How can a binder grip a surface where greasy side chains, charges of both signs and backbone hydrogen-bonding groups lie side by side? That is the problem posed by this site on LexA, a transcriptional repressor from Peptostreptococcaceae. The structures and outcomes here come from a structural model and are plausible but untested predictions.

The target sequence is: VLDSNKYELGYGVQPEILQIPLVGQVTAGIPILSEHNIEKYIALPANLVKGSDSFALRIKGDSMVNAGILNNDFVIVDKKYQAINNEIVVAIVHNEYATVKRFKKSDDCIILKPENDYMDSIVLNSKDVSIVGIVTGVFRVL

The starting binder, a nanobody, is: DVQLQASGGGSVQAGGSLRLSCVASQNIRSFQAFGWYRQVPGSQRERVALISEVNAYYAGSVEGRFTISRDNAKNSIYLQMNNLKPEDSAVYYCRAYDSNGYWGQGTQVTVSS

The two are predicted to dock like this:
Amino acid sequence: VLDSNKYELGYGVQPEILQIPLVGQVTAGIPILSEHNIEKYIALPANLVKGSDSFALRIKGDSMVNAGILNNDFVIVDKKYQAINNEIVVAIVHNEYATVKRFKKSDDCIILKPENDYMDSIVLNSKDVSIVGIVTGVFRVL
Amino acid sequence: DVQLQASGGGSVQAGGSLRLSCVASQNIRSFQAFGWYRQVPGSQRERVALISEVNAYYAGSVEGRFTISRDNAKNSIYLQMNNLKPEDSAVYYCRAYDSNGYWGQGTQVTVSS
């Protein structure tokens, strides 16, 4: 992980600890890192954070349990506009709801696959899906 | 074909509470998100609440007073409405989402002053 300007001292010092914003919502039309949407910051070692624009998001659901993401976990999300196949994404669907799923794109279609034995993939036109970022880590606070 | 059955509407005095229920014909675990909408005559439906696995949304006019929830065991989605006001009077509709969006039948809520 490259150093963020948030900790800049002007001489190329790379801090050991990054402050990652914990966001309250992923909603179309609301900037993810706006003041209203940041609940607090989470301190993480820099080597655990992949991108300089990363944020944290609390998960409310069980669609990704087979990937080790449980209800009430935090996911670390590298903010990106695009994804490659088999990445776990945060996406907005139909400009209406946000979801966390395994990503696959084939021609005109995006397949959002849950990692849960009791749930089916959803198939969407690529125009109906907006990628918010890539899940790069998970941690759990009891 | 997905069917959603909403119930629990009725008449209540201002300050009162109601709980709306929505029962799905399919297992609700198969849906990605759920919402409650309301409509007064002559207006478009407005989103009141929505939940997905990564967020919950509430309209500003109901925030702090309404709570959307799901109960997988009862295959049901709820809207708990507290401290009701006359302006909350409307027909309420539930909605479920997968690749498509599906509407339930409406249930009338009437709040008298």

Numbering is sequential along each chain, with no antibody scheme. Each variant changes the best design so far, and its changes carry forward only if it ranks higher.

What happens with A to K at position 33 and A to G at position 56? In CDR1, A33 rests against target Y97, while A56 in CDR2 grazes target Q25. The variant ranks far lower, with no reliable placement on the target. Lysine may be too long for alanine's space, though glycine could also loosen CDR2.

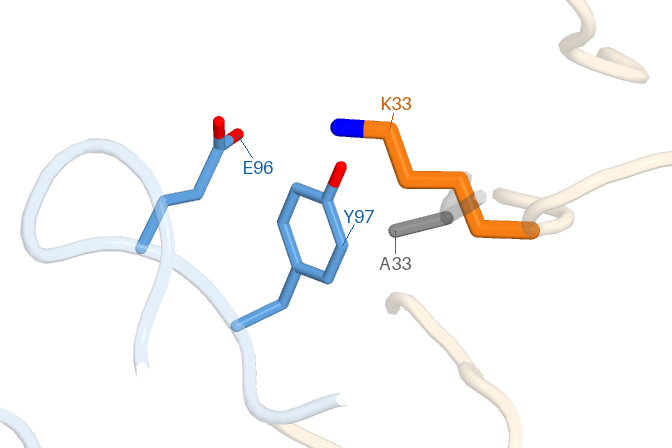
A to K at position 33, with the old side chain gray, the new one orange, and target E96 and Y97 blue. Here and below, any dashes link polar atoms that lie close in one sampled model; a bond that most other predictions lack is treated as absent in the text.

What about Q to Y at position 32, L to W at position 50 and V to F at position 54? Q32 in CDR1 touches target Y97 and I122 and hydrogen-bonds to K101. In CDR2, L50 meets target Y97, and V54 meets target L57, A98, T99 and V100. This variant ranks far lower and has no trustworthy pose. Three enlargements may crowd the interface, but none can be blamed alone.

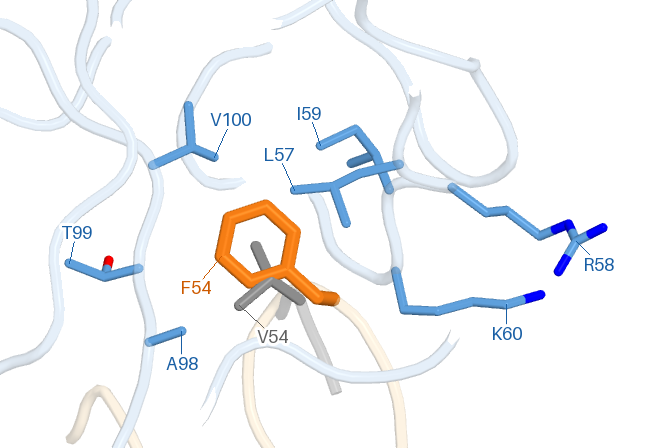
V to F at position 54, with target L57, I59 and A98.

How does the design respond to N to G at position 55 and S to Q at position 99? N55 in CDR2 lies against target Q25, and S99 in CDR3 hydrogen-bonds to target H94 and the V123 backbone. It ranks higher, so both changes stay. Q99 keeps the V123 bond and reaches target I122. G55 makes little contact, but its flexibility may allow neighboring V54's new backbone bond to target V26.

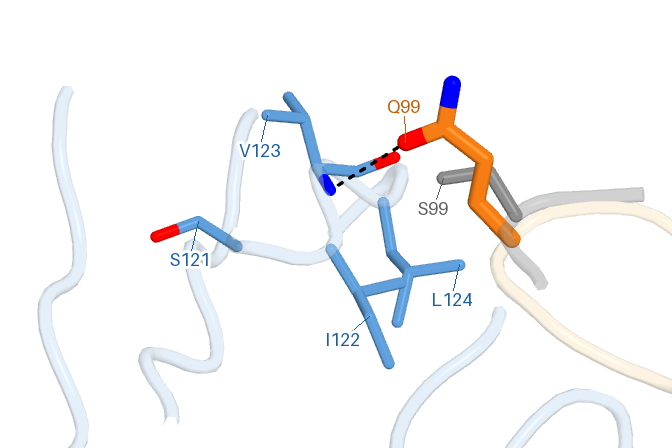
S to Q at position 99, with target I122 and V123.

What follows from R to S at position 29, V to L at position 54, Y to E at position 57 and R to N at position 95? R29 in CDR1 and R95 in CDR3 form salt bridges with target D62 and E96, respectively. V54 touches target V26, L57 and A98, and Y57 in CDR2 touches target T27 and I30. The result ranks lower. L54 packs similarly and E57 hydrogen-bonds to target T27, but both bridges vanish, probably outweighing new framework contacts with target E96.

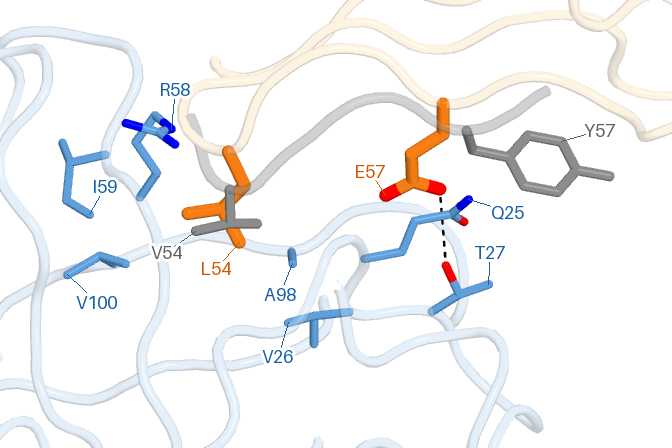
V to L at position 54 and Y to E at position 57, with target Q25, V26 and T27.

And Q to D at position 32 with V to F at position 54? Q32 hydrogen-bonds to target T99 and K101, while V54 sits against target V26, L57 and A98. The pair ranks higher and is kept. D32 forms a salt bridge with target K101, and F54 extends to target I59 and V90. Charge pairing and fuller hydrophobic packing may both help. Framework residues Y37 and R47 also engage target E96.

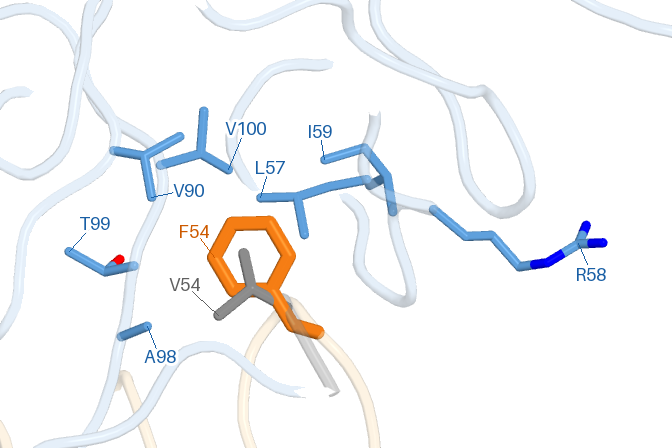
V to F at position 54, with target L57, I59 and V90.

Where do D to M at position 32 and Q to Y at position 99 lead? D32 pairs with target K101, and the Q99 backbone now bonds to target H94. The variant ranks far lower, and the model cannot place it with confidence. Methionine cannot form the salt bridge, a plausible cost, and tyrosine's bulk may add another.

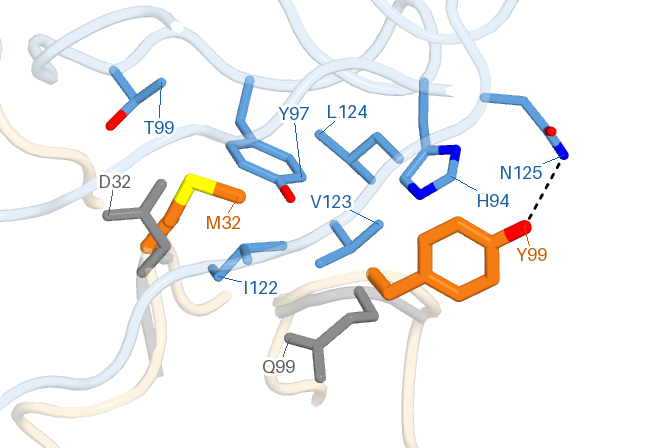
D to M at position 32 and Q to Y at position 99, with target H94, Y97 and I122.

What comes of S to R at position 30, S to D at position 52, E to D at position 53 and Q to S at position 99? S30 in CDR1 has no lasting contact. In CDR2, S52 touches target Y97 and E53 bonds to target K60 and S63, while Q99 bonds to target H94. Ranking higher, this becomes the best design so far. D53 adds hydrogen bonds to target T99 and the V100 backbone, plus a salt bridge with K101, suggesting that the shorter acid fits this polar niche. D52 and S99 bond to the target backbone at A98 and V123, respectively, and R30 brushes target Y118 and M119.

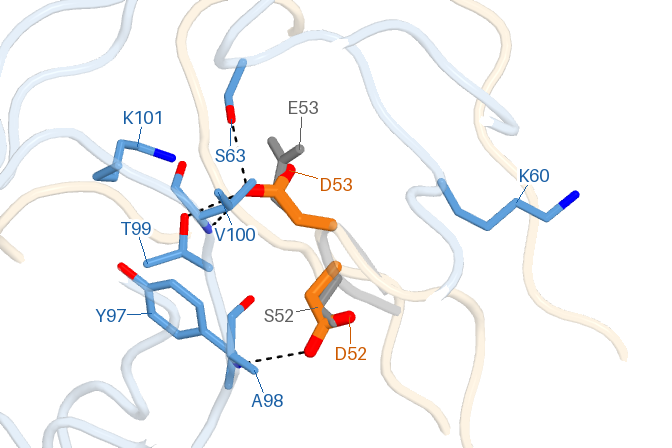
E to D at position 53 and S to D at position 52, with target S63, A98 and K101.

Do Y to L at position 57, D to S at position 98 and G to S at position 101 matter? Y57 leans on target Q25. In CDR3, the D98 backbone bonds to target Y97, and G101 has no stable partner. The variant ranks higher, and all three carry forward. The contacts stay the same, so they do not explain the gain.

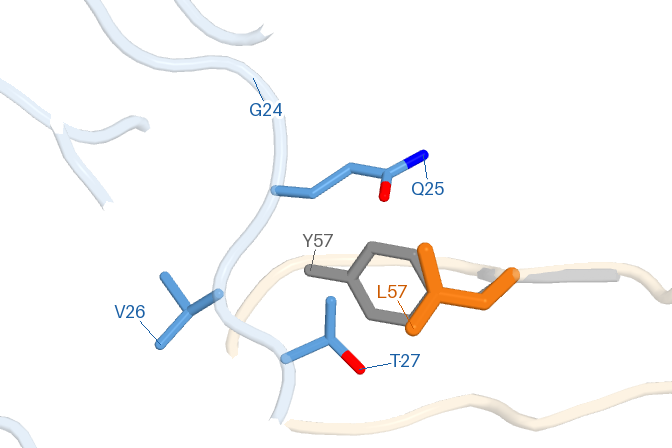
Y to L at position 57, with target Q25, V26 and T27.

How do F to I at position 31 and F to Y at position 54 fare? F31 in CDR1 skims target M119, while F54 nestles among target V26, L57, I59, V90, A98 and T99. Together they rank lower. Both retain their contacts, and Y54 adds a bond to the target T99 backbone. Burying a hydroxyl among greasy residues may cost more than that bond returns, or I31 may alter its loop.

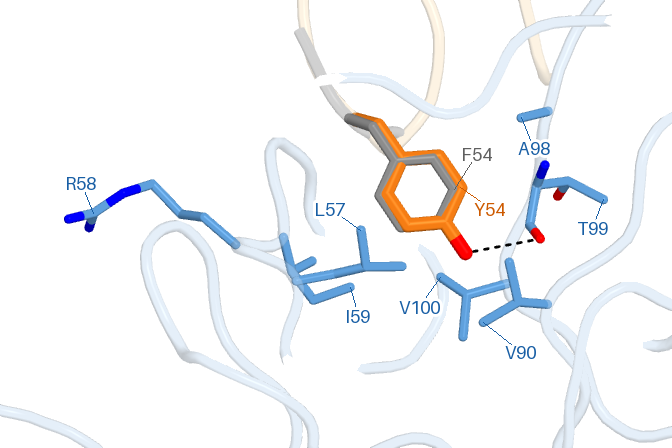
F to Y at position 54, with target I59, V90 and T99.

What is the effect of D to S at position 52 and F to V at position 54? D52 bonds to the target A98 backbone, and F54 occupies the hydrophobic pocket. The design ranks lower. S52 preserves the bond, but V54 touches only target L57 and A98, making lost packing the likelier cause.

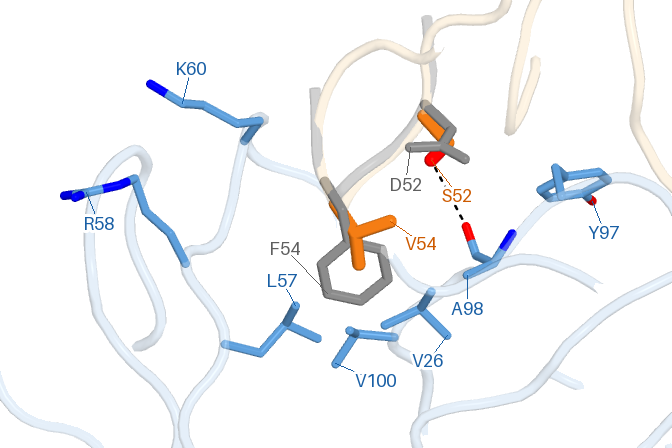
F to V at position 54 and D to S at position 52, with target L57, Y97 and A98.

What about D to L at position 32 with L to M at position 50? Both old residues touch target Y97, and D32 also meets target I122 and K101. This variant ranks lower. The packing survives, but the K101 salt bridge goes, as does binder R29's bridge to target D62. Hydrophobic contact alone seems a poor substitute.

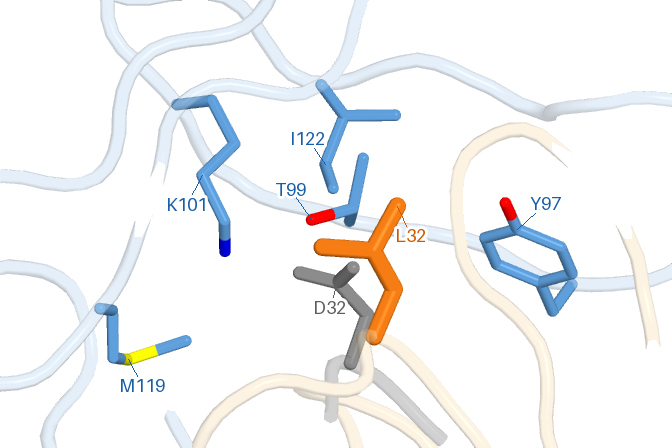
D to L at position 32, with target Y97, K101 and I122.

What if D to L at position 32 accompanies F to I at position 54? D32 pairs with target K101, and F54 reaches target I59 and V90. The combination ranks lower. L32 lacks the salt bridge, and I54 contacts only target V26 and L57. Both losses probably contribute.

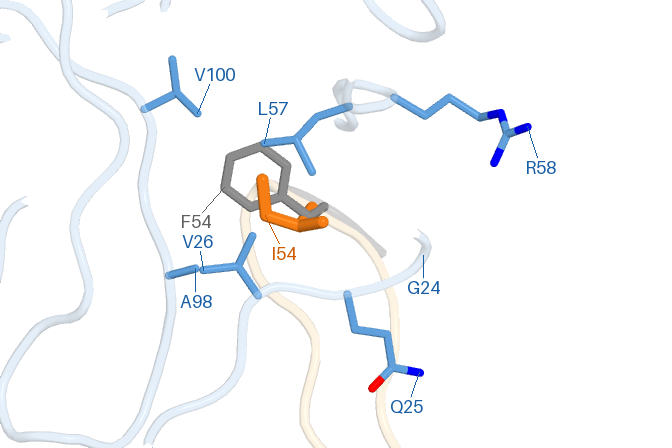
F to I at position 54, with target V26, L57 and A98.

How do F to Q at position 31, D to Y at position 32 and D to S at position 52 compare? F31 grazes target M119, D32 bridges to target K101, and D52 bonds to target A98. They rank lower. Y32 lies against target K101 and M119 and bonds to the D120 backbone, but offers no charge. Q31 loses contact and S52 lacks the A98 bond here, so the cost may be shared.

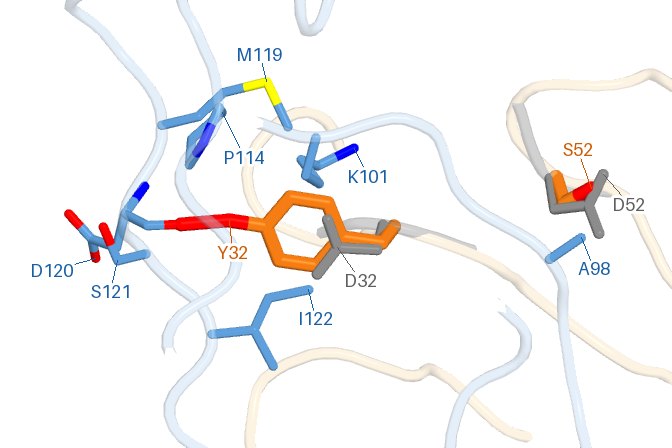
D to Y at position 32 and D to S at position 52, with target A98, K101 and D120.

What results from D to L at position 53, Y to K at position 97 and S to M at position 98? D53 engages target K60, S63, T99, V100 and K101. In CDR3, binder Y97 rests on target E96 and Y97, and the S98 backbone bonds to that same target tyrosine. The variant ranks far lower. K97 gains a salt bridge with target E96 and M98 keeps the backbone bond, but L53 forfeits every polar side-chain interaction, probably the main loss.

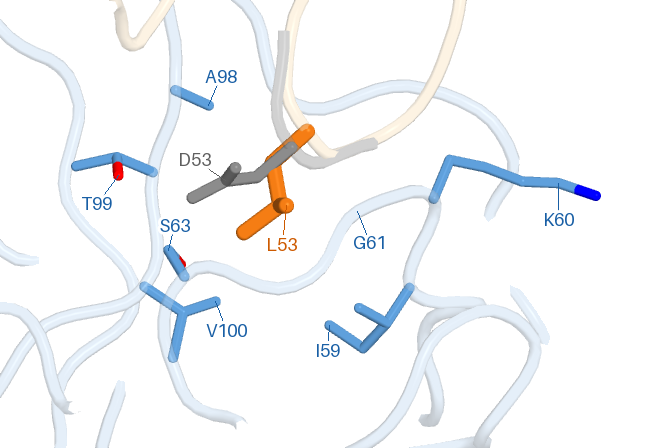
D to L at position 53, with target K60, S63 and T99.

And D to W at position 52, G to V at position 55, L to Y at position 57 and S to N at position 99? D52 and S99 bond to the target backbone, G55 brushes target K60, and binder L57 touches target Q25. This design ranks far lower, with no dependable pose. Added bulk in CDR2 may be responsible, but there are no contacts to confirm it.

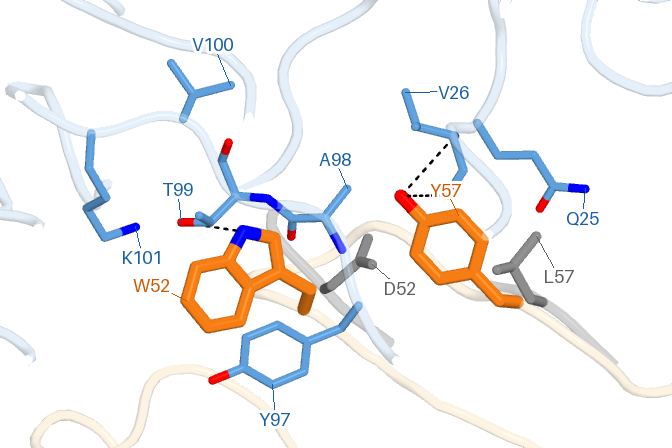
D to W at position 52 and L to Y at position 57, with target Q25, Y97 and A98.

Which design is best overall? It is the variant that introduces L57, S98 and S101, also carrying R30, D32, D52, D53, F54 and G55. It ranks far higher than the start, with a confidently predicted interface.

Its sequence is: DVQLQASGGGSVQAGGSLRLSCVASQNIRRFDAFGWYRQVPGSQRERVALIDDFGALYAGSVEGRFTISRDNAKNSIYLQMNNLKPEDSAVYYCRAYSSNSYWGQGTQVTVSS

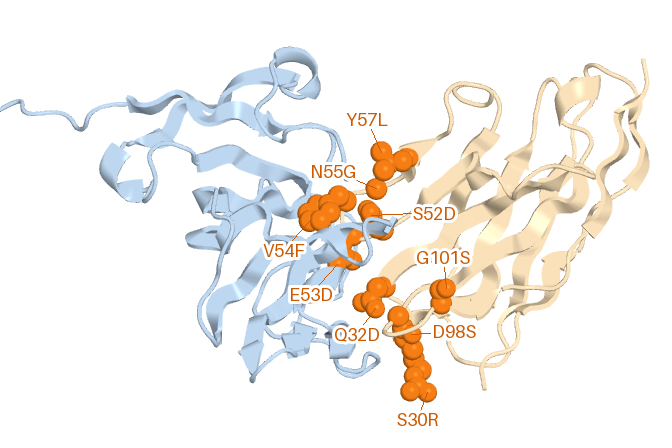
The final complex, with the target pale blue, the binder pale orange, and side chains that differ from the start as orange spheres.

What does this target want from a binder? The predictions favor phenylalanine at position 54 for the pocket around target I59 and V90, and aspartates at positions 32 and 53 to pair with target K101. They also favor small polar residues at positions 52 and 99 that bond to the target backbone. Around this core, binder arginines 29, 30, 47 and 95 meet target acids, while binder A33, L50 and Y97 surround target Y97. Because the changes come in groups, each preference is an inference. The predictions disfavor neutral residues at 32 or 53, smaller or hydroxyl-bearing residues at 54, removing arginines 29 and 95, and bulky substitutions at 33, 50 or 52.